Scientist: Which surface does this minibinder cover on its target, a BadM/Rrf2 family transcriptional regulator?

The target sequence is MRLTTKGEYGVRALAALAHHYKQGPLTLKEIAQREHLPELYLEQIFRELKKAGIIESIRGPKGGYILAKDPKELTVGDAIRVLEGPIGPVECVIENSSVEGCCTKEDNCITKFVWAKLRDSMTKVLDEIKFEDIVKDIK

The starting binder is DEELFEEAEELVWEIYDEFYALEEVDDELERQMREIHDEFDELYDAFEEIEDGNDEYEEEFERDAKEFLKNARKFRKVLRERRRELERRR

The predicted pose of the binder on its target:
Amino acid sequence: MRLTTKGEYGVRALAALAHHYKQGPLTLKEIAQREHLPELYLEQIFRELKKAGIIESIRGPKGGYILAKDPKELTVGDAIRVLEGPIGPVECVIENSSVEGCCTKEDNCITKFVWAKLRDSMTKVLDEIKFEDIVKDIK
Amino acid sequence: DEELFEEAEELVWEIYDEFYALEEVDDELERQMREIHDEFDELYDAFEEIEDGNDEYEEEFERDAKEFLKNARKFRKVLRERRRELERRR
């Protein structure tokens, strides 16, 4: 896995929802305008986040989206796994890897230890950062 | 069916990235992007019905997924040609 535009935009959109937490829903258009994100792109990101239970939609003219989980408990790692898949710098060492064809004993065996340590550090960092932490640090 | 949907999903995300990376987009290109977006939304809804056990959607889904892939691949070529044109103007 590598962090892509999808993951970046998703984390930024969730941070906007976390910032607005308990102040009512935000529409997708409002979030797109606040974060300068493409609206159609964000629509598909939110479809995935809603399916995963990270956000909920609220119906009606005053509706929009809210976080389904408390920003004190929702981690950046949770969001990245939904949007980008298992965390890891290379396929051979992603979380819960079952990609056996990726591991060649001649190249990956020599350096796999290094990439596994990087994966563990990435996982630790992403799972320690709550969305509430992002909101507080930005301000 | 799951493989077809995964292929369509991977392609549509590629298209989003390429479309929003263009420096200039005219009205026709925006209209085509909206069509691809709407077509994928319908395909996604159909796939969710299949996952919920509504097997009556399977035959239509396969047809629609193949049509989506055809249309999306054509549009990706349009995006790539436009990108090359803009890069030549730099």
């Amino acid at each position: 896995m590598r962090l892509t535009t999808k993951g970046e935009y998703g984390v930024r959109a969730l941070a906007a929802l976390a910032h607005h937490y308990k102040q009512g829903p935000l529409t997708l258009k409002e979030i797109a305008q606040r974060e300068h994100l493409p609206e159609l792109y964000l629509e598909q990101i939110f479809r995935e986040l809603k399916k995963a239970g990270i956000i909920e939609s609220i119906r009606g003219p005053k509706g929009g989206y809210i976080l389904a989980k408390d920003p004190k408990e929702l981690t950046v790692g949770d969001a990245i796994r939904v949007l980008e898949g298992p965390i890891g710098p290379v396929e051979c060492v992603i979380e819960n890897s079952s990609v056996e064809g990726c591991c060649t004993k001649e190249d990956n065996c020599i350096t796999k230890f290094v990439w596994a340590k990087l994966r563990d550090s990435m996982t630790k960092v992403l799972d320690e950062i709550k969305f509430e932490d992002i909101v507080k640090d930005i301000k | 069916d799951e493989e077809l949907f995964e292929e369509a999903e991977e392609l549509v995300w590629e298209i989003y990235d390429e479309f929003y990376a263009l420096e200039e987009v005219d009205d026709e290109l925006e209209r085509q992007m909206r069509e691809i977006h709407d077509e994928f939304d319908e395909l996604y809804d159909a796939f969710e019905e299949i996952e919920d056990g509504n097997d009556e959607y399977e035959e239509e889904f396969e047809r629609d997924a193949k049509e989506f892939l055809k249309n999306a691949r054509k549009f990706r070529k349009v995006l790539r040609e436009r990108r090359r044109e803009l890069e030549r103007r730099r």

Colleague: Its first two helices cover a mostly helical patch, from the target's Pro38, Leu40 and Tyr41 past Gln44 to the charged Arg47, Glu48 and Lys51, with Lys6 alongside. Every structure and outcome here is computed, with effects judged from a modelled interface rather than measured.

Scientist: What happens on swapping the binder's tyrosine 44 to aspartate, in helix 2?

Colleague: Predicted binding is improved, making this the running best. The tyrosine only rests against the target's Arg47, whereas aspartate adds salt bridges to Arg47 and Lys51. Negative charge probably suits this basic patch.

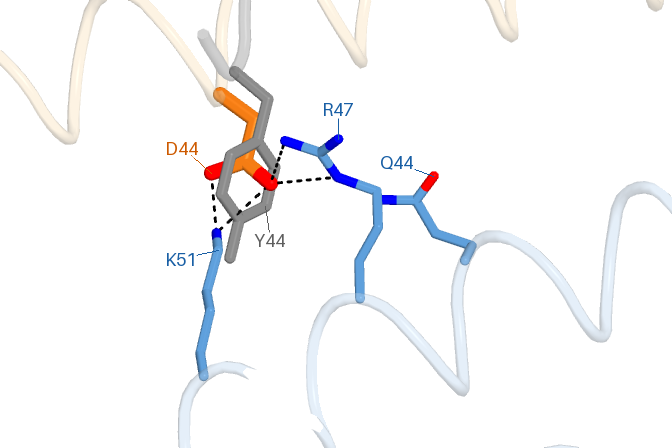
Tyrosine 44 to aspartate, with the old side chain gray, the new one orange, and the target's Gln44, Arg47 and Lys51 blue. In every panel, a dashed line is a polar contact in that particular model; the text follows the consensus of the predictions, so the two can differ.

Scientist: And aspartate 17 to serine, in helix 1?

Colleague: It ranks far worse and is dropped. Aspartate lies against the target's Tyr41 and hydrogen-bonds to it; with serine, no reliable bound arrangement emerges. Serine may be too short to replace that bond.

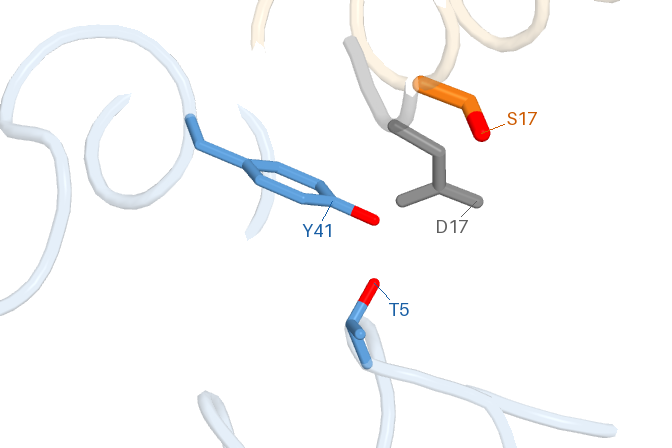
Aspartate 17 to serine, near the target's Thr5 and Tyr41.

Scientist: What about histidine 37 to leucine with aspartate 45 to alanine, both in helix 2?

Colleague: The pair underperforms badly in silico and is discarded. Histidine touches the target's Leu40 and hydrogen-bonds to Glu43, while aspartate pairs with Arg47. The replacements can make neither polar link, and the binder's placement becomes uncertain. Either swap could be responsible.

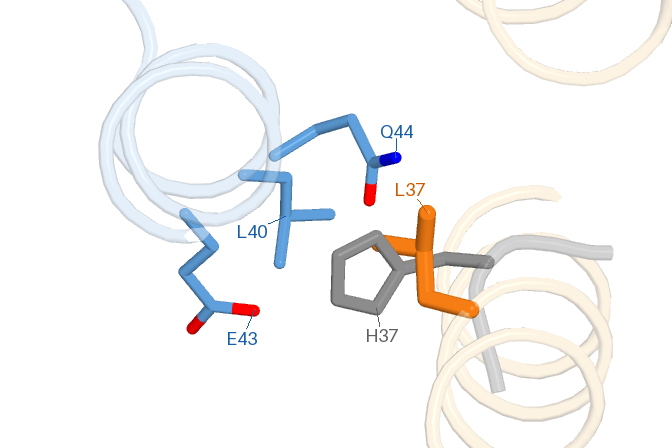
Histidine 37 to leucine, beside the target's Leu40, Glu43 and Gln44.

Scientist: How does tyrosine 16 to leucine with phenylalanine 40 to asparagine fare?

Colleague: This is predicted to boost binding, and both carry forward. On helix 1, leucine still meets the target's Leu40, Tyr41 and Gln44, without tyrosine's hydrogen bond to Gln44. On helix 2, asparagine replaces packing against Gln44 with hydrogen bonds to it and Arg47. Their shares of the gain are unknown, and it comes despite the binder's Asp45 losing its salt bridge.

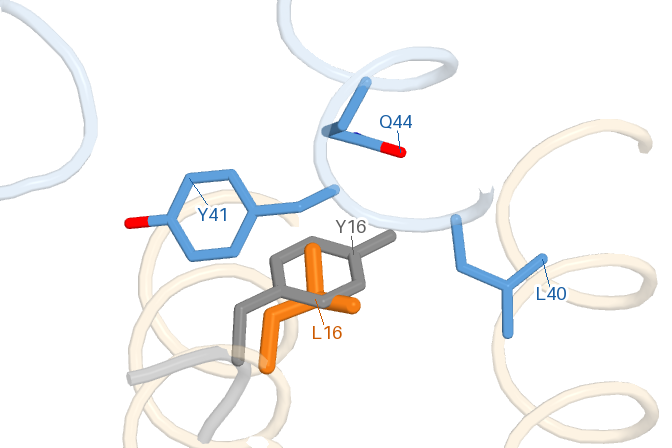
Tyrosine 16 to leucine, facing the target's Leu40, Tyr41 and Gln44.

Scientist: And tryptophan 13 to tyrosine, in helix 1?

Colleague: It ranks better and becomes the running best. Tyrosine gives up the target's Ile45 but still contacts Lys6, Tyr41 and Gln44 and hydrogen-bonds to Glu48. It adds a hydrogen bond to Gln44's backbone, which may explain its advantage.

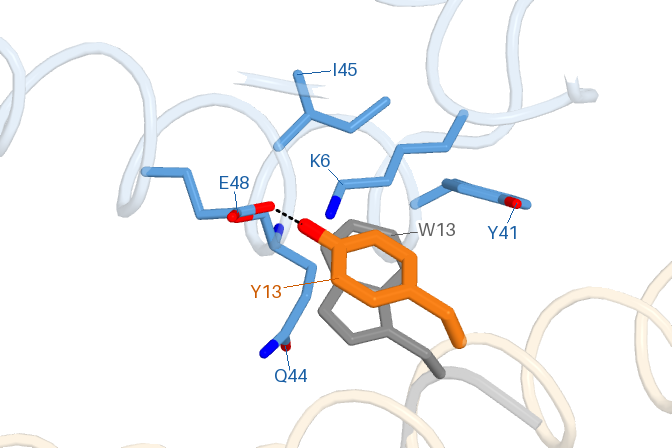
Tryptophan 13 to tyrosine, among the target's Lys6, Tyr41, Gln44, Ile45 and Glu48.

Scientist: What does glutamate 67 to valine do?

Colleague: Predicted binding is essentially unchanged, so glutamate stays. This position is on helix 3, where neither residue keeps up any contact with the target.

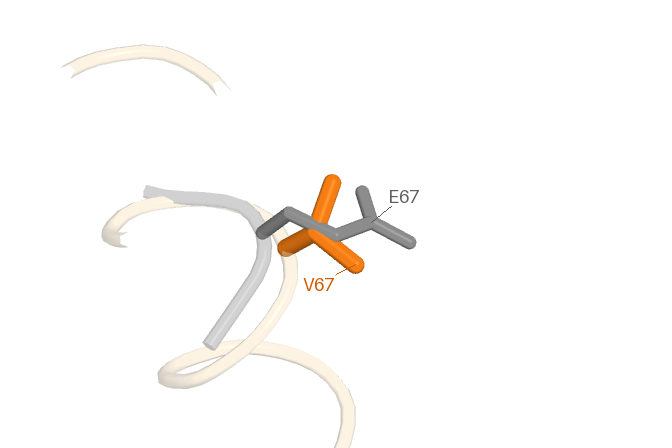
Glutamate 67 to valine, with no target residue near enough to draw.

Scientist: Suppose histidine 37 to phenylalanine comes with aspartate 41 to valine?

Colleague: That outperforms the running best in silico and replaces it. Histidine's hydrogen bond, by now to the target's Gln44, gives way to phenylalanine packing across Leu40, Glu43 and Gln44. Valine, also on helix 2, loses aspartate's salt bridge to Arg47 but stays against it. Nonpolar contact with these long side chains may compensate, though neither swap is tested alone.

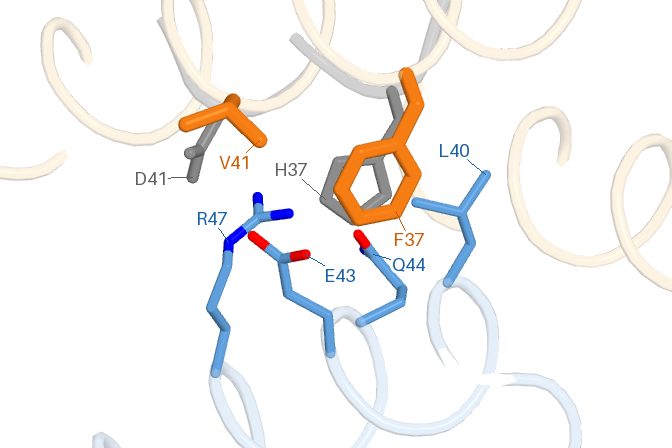
Histidine 37 to phenylalanine and aspartate 41 to valine, along the target's Leu40, Glu43, Gln44 and Arg47.

Scientist: And tyrosine 20 to valine with glutamate 48 to arginine?

Colleague: The result is expected to be a much weaker binder and is set aside. On helix 1, valine retains the target's Pro38 and Tyr41 but loses Leu40. On helix 2, glutamate rests against Lys51, whereas arginine only grazes it and Arg47, and the binder's Asp44 loses its bridge to Lys51. Lost coverage and charge repulsion are both plausible causes.

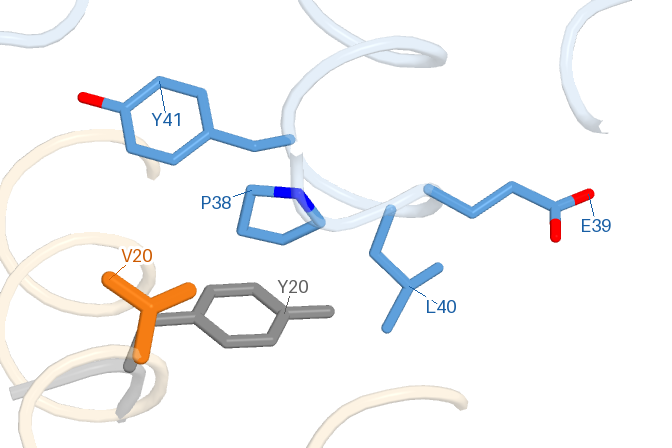
Tyrosine 20 to valine, by the target's Pro38, Leu40 and Tyr41.

Scientist: How about valine 12 to isoleucine with valine 41 to asparagine?

Colleague: They rank about level with the running best and are not kept. Isoleucine, on helix 1, touches the target's Gln44 as valine does. Asparagine adds a hydrogen bond to Arg47, but the binder's Tyr13 loses its bond to the target's Glu48, so gains and losses may cancel.

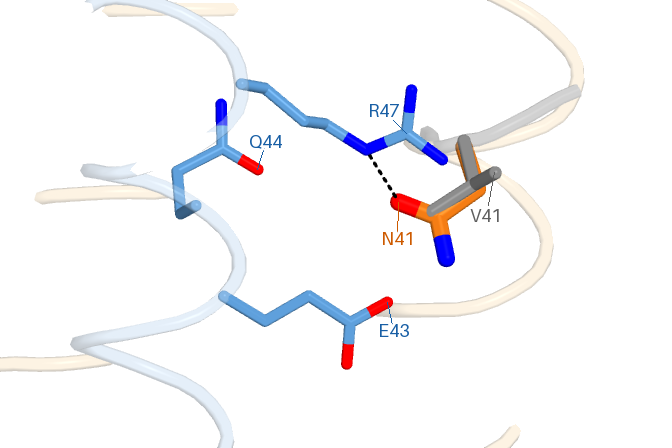
Valine 41 to asparagine, near the target's Glu43, Gln44 and Arg47.

Scientist: What follows from glutamate 48 to aspartate?

Colleague: Predicted binding stays much the same, and glutamate remains. Aspartate turns simple contact with the target's Lys51 into a salt bridge, while the binder's Glu9 loses a hydrogen bond to Gln44. Either acid seems acceptable.

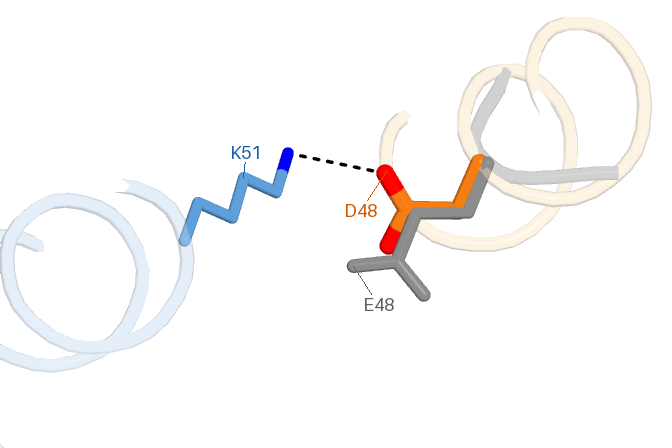
Glutamate 48 to aspartate, opposite the target's Lys51.

Scientist: And leucine 16 to isoleucine with glutamate 48 to glutamine?

Colleague: These are predicted to diminish binding sharply, so neither stays. Isoleucine loses leucine's contact with the target's Gln44, neutral glutamine only brushes Lys51, and the binder's Asp17 no longer hydrogen-bonds to Tyr41. Altered branching, lost charge or both could be at fault.

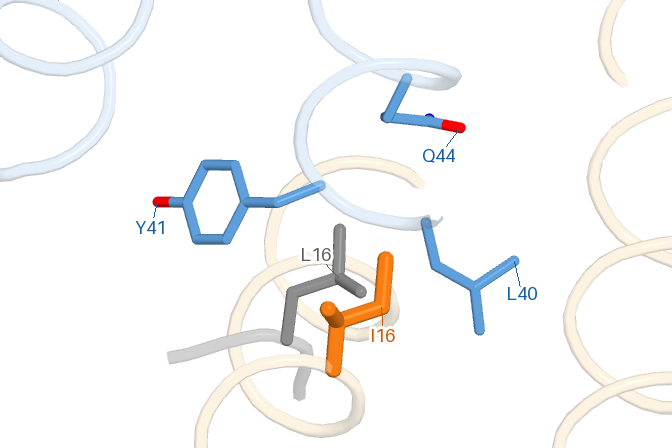
Leucine 16 to isoleucine, beside the target's Leu40, Tyr41 and Gln44.

Scientist: What about methionine 33 to tyrosine, in helix 2?

Colleague: It ranks worse and is dropped. Tyrosine settles against the target's Leu40, which methionine hardly reaches, but the binder's Phe37 loses Leu40 and Gln44. The added ring probably crowds its neighbour.

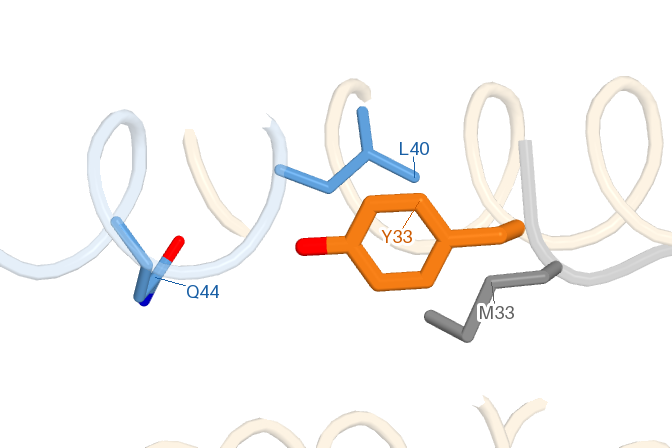
Methionine 33 to tyrosine, near the target's Leu40 and Gln44.

Scientist: How does aspartate 17 to tryptophan compare?

Colleague: Predicted binding is reduced, so aspartate stays. Tryptophan contacts the target's Thr5 as well as Tyr41, but forfeits the hydrogen bond, and the binder's Tyr20 slips off Tyr41. As with serine, losing the carboxylate appears costly.

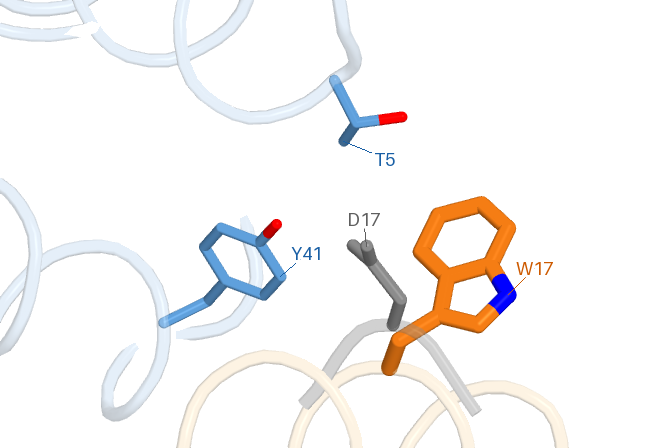
Aspartate 17 to tryptophan, beside the target's Thr5 and Tyr41.

Scientist: And tyrosine 13 to phenylalanine?

Colleague: It underperforms in silico and is not adopted. The ring keeps its packing and adds the target's Ile45, but the hydrogen bonds to Glu48 and Gln44's backbone disappear. Only the hydroxyl differs, suggesting that those bonds matter.

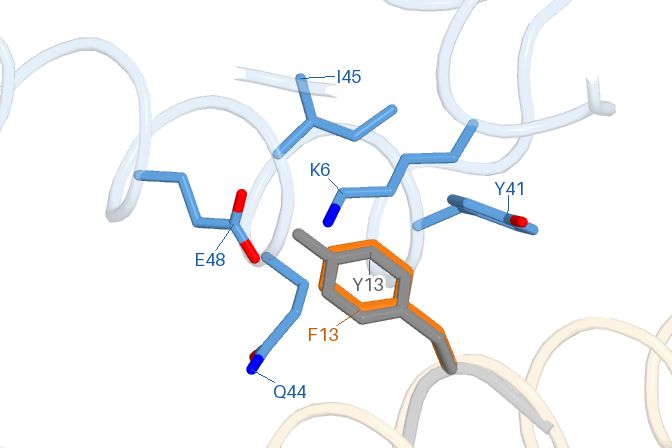
Tyrosine 13 to phenylalanine, among the target's Lys6, Tyr41, Gln44, Ile45 and Glu48.

Scientist: What of glutamate 9 to aspartate with aspartate 17 to lysine?

Colleague: That ranks far worse, leaving the running best in place. On helix 1, Asp9 preserves a hydrogen bond to the target's Gln44 but sits near the like-charged Glu48. Lys17 loses the bond to Tyr41 and scarcely meets it. This fits the other replacements of Asp17, although Asp9 may contribute.

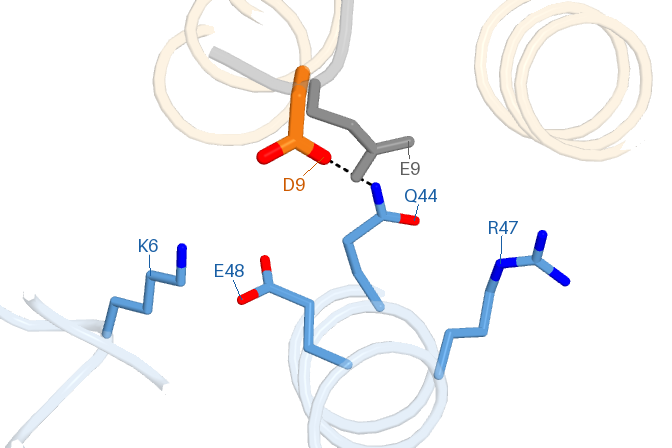
Glutamate 9 to aspartate, near the target's Lys6, Gln44, Arg47 and Glu48.

Scientist: And phenylalanine 5 to histidine with valine 12 to isoleucine, both in helix 1?

Colleague: This is expected to be a stronger binder, and both are kept. Position 5 only skims the target's Lys51 and position 12 touches Gln44, before and after, while the binder's Glu9 loses its bond to Gln44. The contacts do not explain the gain.

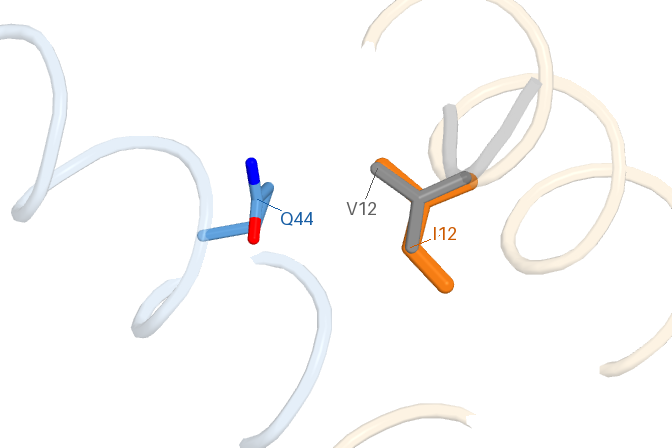
Valine 12 to isoleucine, against the target's Gln44.

Scientist: Which design is best overall?

Colleague: That one, which ranks far better than the start and has a confidently predicted interface. It carries His5, Ile12, Tyr13, Leu16, Phe37, Asn40, Val41 and Asp44.

Its sequence is DEELHEEAEELIYEILDEFYALEEVDDELERQMREIFDENVELDDAFEEIEDGNDEYEEEFERDAKEFLKNARKFRKVLRERRRELERRR

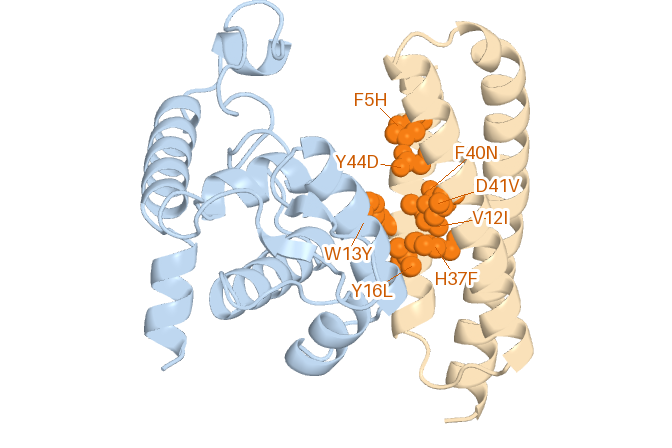
The final complex, with the target pale blue, the binder pale orange and the changed side chains as orange spheres.

Scientist: So what does this target want from a binder?

Colleague: On helix 1, the predictions favor Tyr13, whose ring packs while its hydroxyl bonds, and Asp17 to hydrogen-bond with the target's Tyr41. The binder's Leu16, Tyr20 and Phe37 supply nonpolar cover around Leu40, and its Asn40 offers an amide to Gln44. Facing the target's Arg47 and Lys51, they favor aspartate at binder position 44 and an acid at 48, with Asp45 and Val41 alongside, though support for several of these comes only from paired swaps. They argue against replacing Asp17, removing Tyr13's hydroxyl or crowding Phe37 from position 33, and, less certainly, against shrinking Tyr20 or giving up the negative charge at 48.